# Editing a nanobody against a DUF2795 protein

We begin with a 123-residue nanobody that rests on a mostly helical face of its target, a DUF2795 domain-containing protein from Streptomyces sp. WMMB 322.

Here is the target: MSMDVTRLEIARHLEPLFAHGGTADRDALLRAVSASRPEVAQVLGQLPVRQFTSLRQIWEYLPQVPIGL

And here is our starting design: QVQLQESGGGLVQAGDSLRLSCAASGRTPSNLPMGWFRQAPGKEREFVAASASRTYYADSVKGRFTISRNNAKNTVYLQMNSLKPEDTAVYYCVANDVSILFLLNPDNPDNYWGQGTQVTVSS

Here is the predicted structure of the unmutated complex.
């Protein structure tokens, strides 16, 4: 049984994309998790096609993803 | 987004108690990591206490301060007993909707902060 994907697991991959005021679209987010387990990409595939200007913005589209420890 | 509203600061005498409150609103996950930092004039922000799956305390407040929460109201409380003049500071509520680990780093850009509430302890 695969472990659940958490916000912490996602955030560790995505934080660099938003450093220093960076932005990213959904494709960039998917590339950033390309080496992670497939469940992470599956979760991020649910995001809308848009530009994201901060990591904070993704959580409103992923309310079911739990916080990490 | 998460919004934080602090209350309960004030002016007290050394040895007195105060209770701070911080209410979170907006879209929050279950058991939102929340806590308190403080900043005295001319000093950097200093961790005080946090509540997530566990509670965490700075050494300087252990035994005197207690953090607690009411999850139904998305509110945390900081009970401050045996206050000392050294506790004088602006107390800031902090929350992070990813992890307690991020909350504990005050420079993390995804931390949410309240406006601060002044606590002044006179000798």
């Amino acid at each position: 049984m695969s472990m659940d994907v958490t916000r912490l697991e996602i955030a560790r991959h995505l934080e660099p994309l938003f450093a220093h005021g960076g932005t990213a679209d959904r494709d960039a987010l998917l590339r950033a998790v390309s080496a992670s387990r497939p469940e992470v990409a599956q979760v991020l595939g649910q995001l809308p096609v848009r530009q994201f200007t901060s990591l904070r913005q993704i959580w409103e589209y992923l309310p079911q993803v739990p916080i990490g420890l | 987004q998460v919004q934080l509203q602090e209350s309960g600061g004030g002016l007290v005498q050394a040895g007195d108690s105060l209770r701070l409150s911080c209410a979170a609103s907006g879209r929050t996950p279950s058991n939102l990591p929340m806590g308190w930092f403080r900043q005295a004039p001319g000093k950097e922000r200093e961790f005080v206490a946090a509540s997530a799956s566990r509670t965490y305390y700075a050494d300087s407040v252990k035994g005197r301060f207690t953090i607690s929460r009411n999850n139904a109201k998305n509110t945390v409380y900081l009970q401050m007993n045996s206050l000392k003049p050294e506790d004088t500071a602006v107390y800031y509520c902090v929350a992070n909707d990813v992890s307690i680990l991020f909350l504990l780093n005050p420079d993390n850009p995804d931390n949410y902060w309240g406006q601060g509430t002044q606590v002044t302890v006179s000798s």

Every structure and outcome we discuss is a computational prediction, and none comes from an assay. Numbering is sequential along each chain, with no antibody scheme.

The binder's CDR3 loop makes most of the contacts. Its D97 forms a salt bridge with target R7, while V98 nestles against target R7, L8 and W59. Binder F102 lies along a helix, and residues 109 to 112 gather around target R56. From CDR1, R27 meets target E60, and P29 and P33 touch target I67.

## 1. S30N/Y112M

Our first candidate edits binder S30, which grazes target I67, and Y112, which rests against target R56. With S30N/Y112M on the binder, predicted affinity decreases relative to the start, so we keep the start.

No reliable pose emerges, leaving us without contacts to explain the decline.

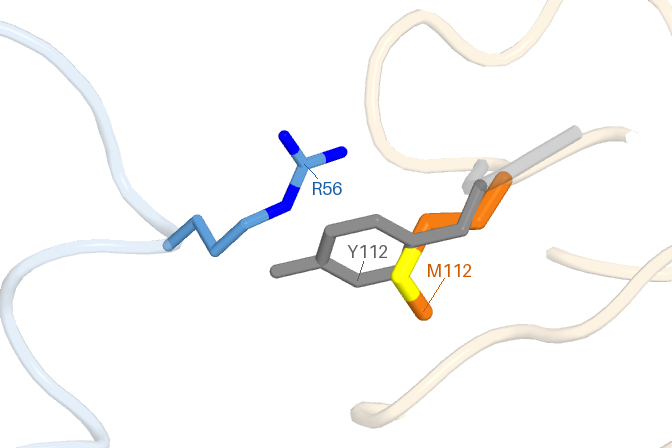
Y112M beside target R56, with the old side chain gray, the new one orange and the target's residues blue. In every panel, a dashed line is a polar contact in that particular model; some don't hold up in repeat predictions, and the text doesn't count them.

## 2. F102Y/L104M

Binder F102 touches target L8, A11 and E15, while L104 has no lasting contact. The F102Y/L104M variant's predicted affinity for the target increases, and we carry both edits forward.

Y102 keeps those neighbors and adds a hydrogen bond to E15. Tyrosine plausibly suits this patch by offering a ring to the nonpolar residues and a hydroxyl to the glutamate, though we cannot separate its effect from that of M104, which still has no steady partner. Elsewhere, binder D97 gains contact with target W59 and loses its salt bridge to R7.

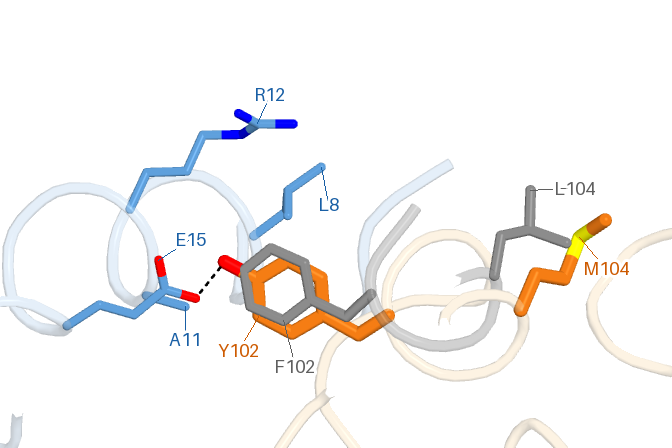
F102Y/L104M, shown with target L8, A11, R12 and E15.

## 3. N31M/Y112L

Now we edit binder N31, which only brushes target I67, along with Y112, the ring against target R56. The prediction is that N31M/Y112L may well bind less tightly than the best design so far, so we leave it.

L112 still touches R56, but binder D110 no longer does. Perhaps leucine supports the arginine less well than a flat ring, although M31 could also be responsible.

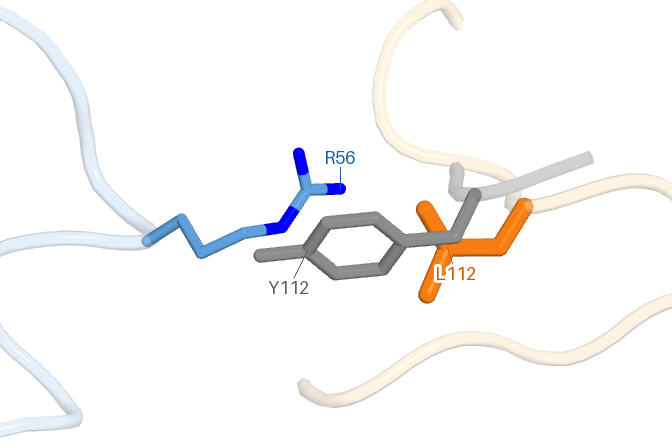
Y112L next to target R56.

## 4. S30P/Y112F

Here proline replaces binder S30, at the fringe of target I67, and Y112 loses its hydroxyl beside target R56. For S30P/Y112F, the affinity prediction is a decline from the best design so far.

F112 stays against R56 and binder D110 gains a salt bridge to it, but binder N111 loses its backbone hydrogen bond there. A ring alone may be insufficient at 112, or P30, still only grazing I67, may constrain CDR1. We keep neither edit.

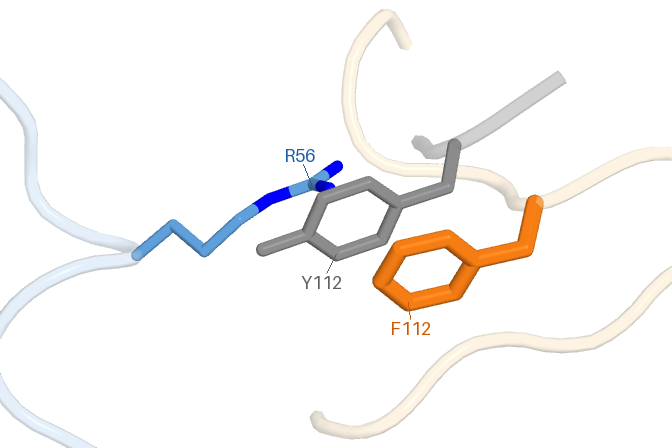
Y112F alongside target R56.

## 5. D97L/V98Y

Binder D97 makes a backbone hydrogen bond to target R7 and touches W59. Its neighbor V98 sits among target R7, L8 and W59, bonding backbone to backbone with G68. With D97L/V98Y, predicted affinity falls far below the best design so far.

The candidate cannot be placed with confidence. One guess is that tyrosine is too large for the valine's niche, but this pair alone cannot establish that.

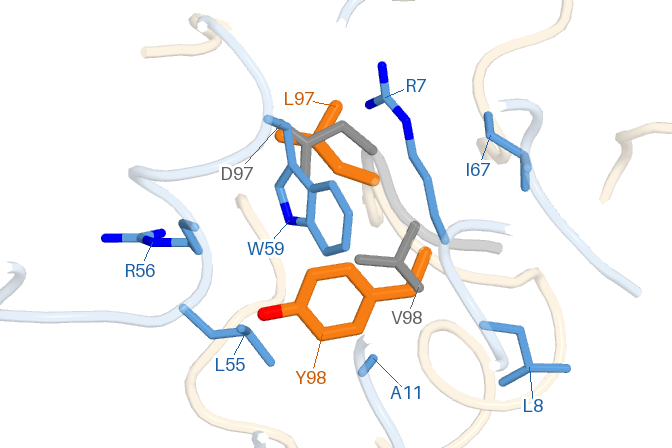
D97L/V98Y among target residues including R7, L8 and W59.

## 6. D110P/Y112V

Binder D110 and Y112 both lean on target R56. The D110P/Y112V variant's predicted affinity decreases sharply, and we set it aside.

We have no dependable pose to inspect. Proline restricts the backbone and valine has little reach, so together they may dismantle the cradle around the arginine.

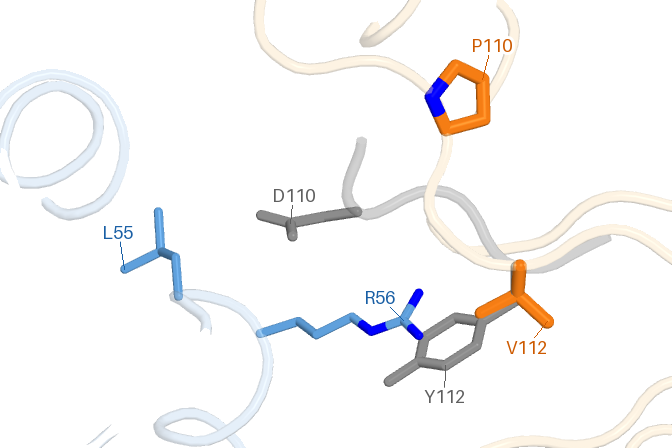
D110P/Y112V laid onto the earlier design's pose, with target L55 and R56.

## 7. N31T/D97R

This candidate edits binder N31, in glancing contact with target I67, and D97, which meets target R7 and W59. By prediction, N31T/D97R may well bind far less tightly than the best design so far.

Again the placement is uncertain. A positive charge near target R7 and R56 could be repelled, but that is an inference from chemistry alone.

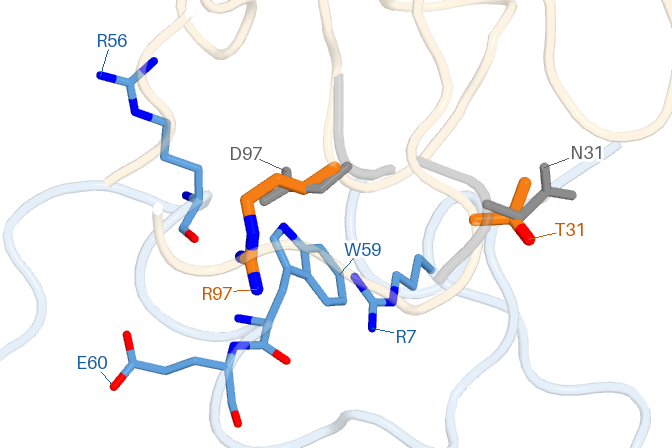
N31T/D97R laid onto the earlier design's pose, with target R7, R56, W59 and E60.

## 8. R27Y/L101F

In our current design, binder R27 forms a salt bridge with target E60, and L101 touches target L69. For R27Y/L101F, the affinity prediction is an improvement over the best design so far. Both edits join F102Y/L104M.

Y27 lies against E60, and F101 against L69. Binder Q1 gains a backbone hydrogen bond to E60, while binder S99 leaves target L8. Broader packing by the rings may outweigh the lost salt bridge, though we cannot credit either edit alone.

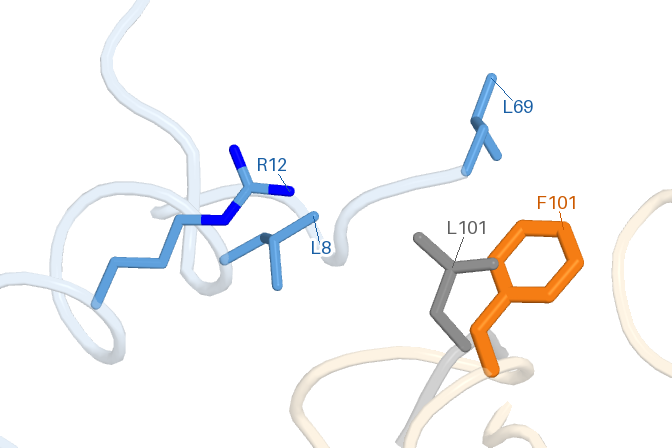
L101F with target L8, R12 and L69.

## 9. D97Y/V98Y

We return to binder D97 and V98, which between them engage target R7, L8, W59 and G68. With D97Y/V98Y on the binder, computed affinity drops steeply relative to the best design so far.

There is no trustworthy pose. Both candidates containing V98Y now fare the same way, which casts suspicion on that edit, but each also changes position 97.

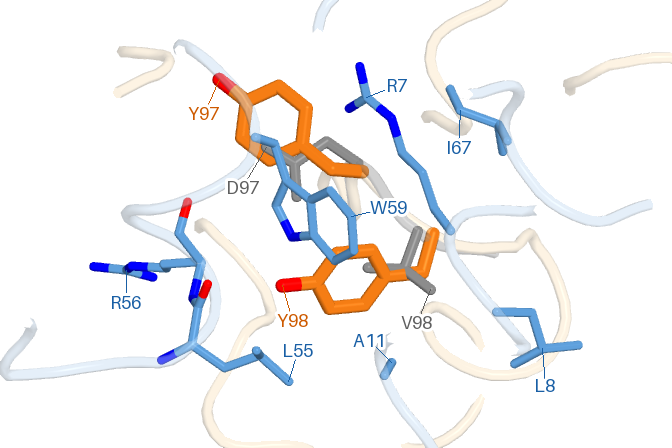
D97Y/V98Y laid onto the earlier design's pose, near target R7, L8 and W59.

## 10. N111W/Y112D

Binder N111 makes a backbone hydrogen bond to target R56, and Y112 lies against the same arginine. The N111W/Y112D variant's predicted affinity decreases greatly, so we pass it over.

You might expect aspartate to welcome an arginine, but we get no confident structure in which to check. Losing the ring at 112 or adding bulk at 111 could each disturb the loop.

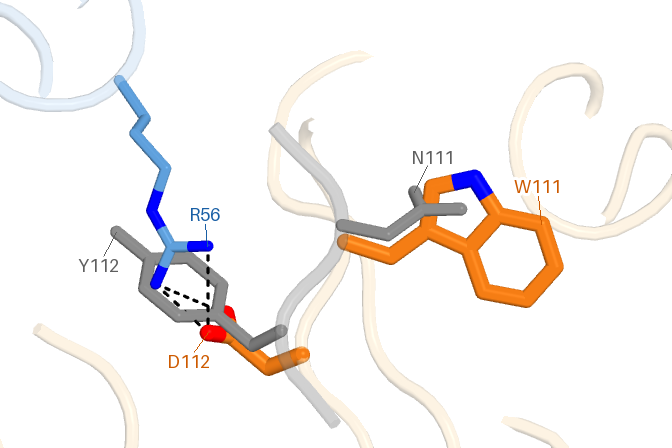
N111W/Y112D around target R56.

## 11. Y27F/Y112D

The same aspartate now replaces binder Y112 at target R56, while binder Y27, against target E60, loses its hydroxyl. As modelled, Y27F/Y112D may well bind much less tightly than the best design so far.

F27 keeps its contact, and D112 does form a salt bridge with R56. Yet binder Q1 and N111 lose their backbone hydrogen bonds to the target, even as D110 gains one. The charge pair apparently cannot make up for what these two edits remove.

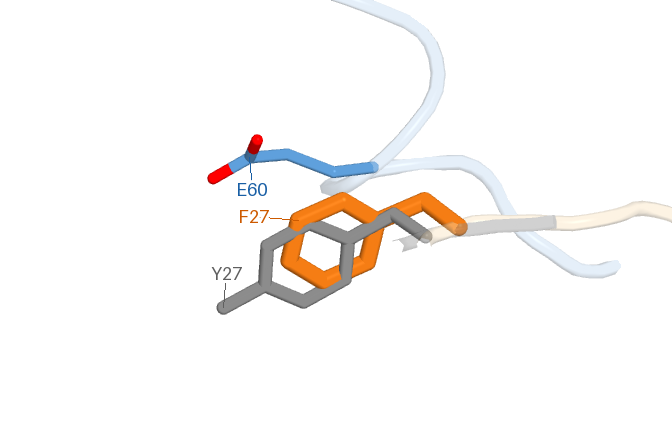
Y27F beside target E60.

## 12. V98P/Y102D

Binder V98 fills its niche and bonds to the backbone of target G68, while Y102 touches target L8 and hydrogen-bonds to E15. For V98P/Y102D, the affinity prediction is a large decline from the best design so far.

Without a reliable pose, we can only suggest causes. Proline has no backbone NH to donate, and aspartate would bring a negative charge toward E15.

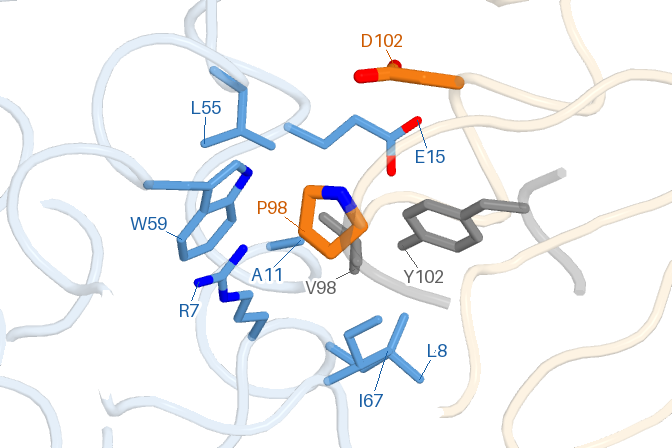
V98P/Y102D with target residues including R7, L8, E15 and W59.

## 13. P29D/F101L

At this stage binder P29 touches target R7 and I67. Binder F101, against target L69, goes back to leucine. With P29D/F101L, predicted affinity decreases relative to the best design so far.

L101 still reaches L69, but D29 has no stable partner, and binder Q1 and Y27 lose their contacts with target E60. Proline may help hold CDR1 in place, although the reversal at 101 may contribute too.

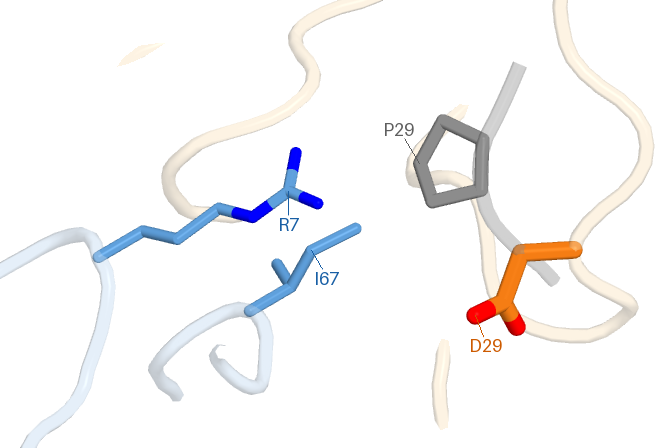
P29D near target R7 and I67.

## 14. D97W/Y102K

Here we edit binder D97, at target R7 and W59, and Y102, at target L8 and E15. The D97W/Y102K variant's predicted affinity falls a long way, and we keep neither edit.

W97 preserves both contacts, and K102 touches L8 and forms a salt bridge with E15. However, binder D110 now sits near the like-charged E15, and binder Q1 loses its bond to target E60. That repulsion and the missing ring at 102 may matter, but the contacts do not fully explain so large a drop.

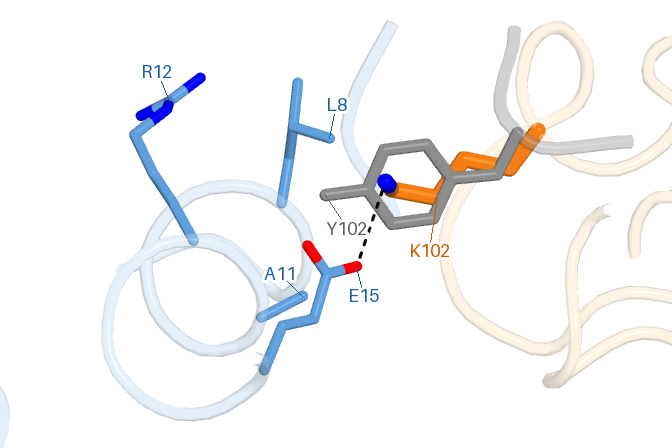
Y102K with target L8, A11, R12 and E15.

## 15. D110Y/Y112W

This candidate enlarges binder D110 and Y112, both in contact with target R56. The prediction is that D110Y/Y112W may well bind far less tightly than the best design so far.

Both new rings touch R56, and Y110 adds a backbone hydrogen bond to it and a contact with target L55. Elsewhere, binder Y27 and D97 gain polar contacts with target R7 but leave E60 and W59, respectively. The extra bulk may shift the whole interface.

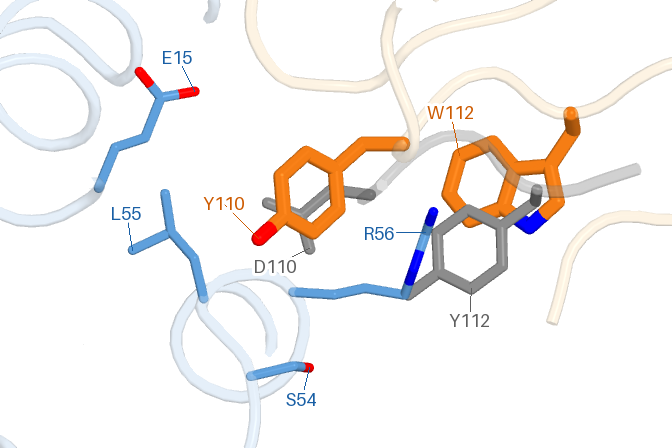
D110Y/Y112W with target E15, S54, L55 and R56.

## 16. D97Y

Now we make a single edit at binder D97, which has its backbone hydrogen bond to target R7 and touches W59. For D97Y, the affinity prediction is an improvement over the best design so far, and we keep it.

Y97 retains both contacts, while binder Y27 gains a hydrogen bond to R7 and contact with W59. A backbone bond can survive a change of side chain, and the ring may fit beside tryptophan better than a carboxylate does. Candidate 9 differs from this one only by V98Y, so we can assign its large loss to that edit.

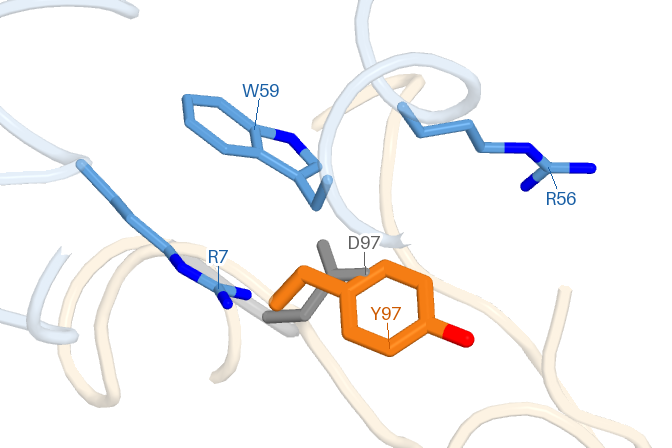
D97Y among target R7, R56 and W59.

## What this target wants

The best design overall is candidate 16, carrying R27Y/D97Y/L101F/F102Y/L104M. It is predicted to bind far better than the start, with a confidently modelled interface.

Its sequence is: QVQLQESGGGLVQAGDSLRLSCAASGYTPSNLPMGWFRQAPGKEREFVAASASRTYYADSVKGRFTISRNNAKNTVYLQMNSLKPEDTAVYYCVANYVSIFYLMNPDNPDNYWGQGTQVTVSS

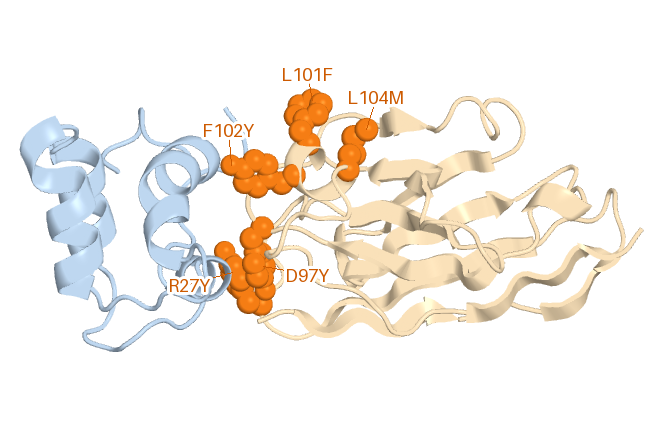
The whole final complex, with the target pale blue, the binder pale orange and the side chains that differ from the start as orange spheres.

At the center, the predictions favor a compact valine at binder position 98, fitted against target R7, L8, A11 and W59 and backbone-bonded to G68. Around it they favor tyrosines: at 97 against target W59, at 102 spanning target L8 and E15, and at 27 meeting target R7, W59 and E60. Of these gains, only the one at 97 is isolated, and F101 and M104 likewise arrive in pairs.

They also favor keeping binder P29 and P33 against target I67, and D110, N111 and Y112 around target R56. Every candidate that replaces Y112 fares worse, though always with a second edit.

What should we avoid? The clearest predicted liability is tyrosine at binder position 98. Paired edits also caution against proline there, arginine at 97, aspartate at 29, and charged residues at 102 or 112. Although this target surface carries several charges, the predictions tend to favor well-placed rings and hydrogen bonds over new salt bridges.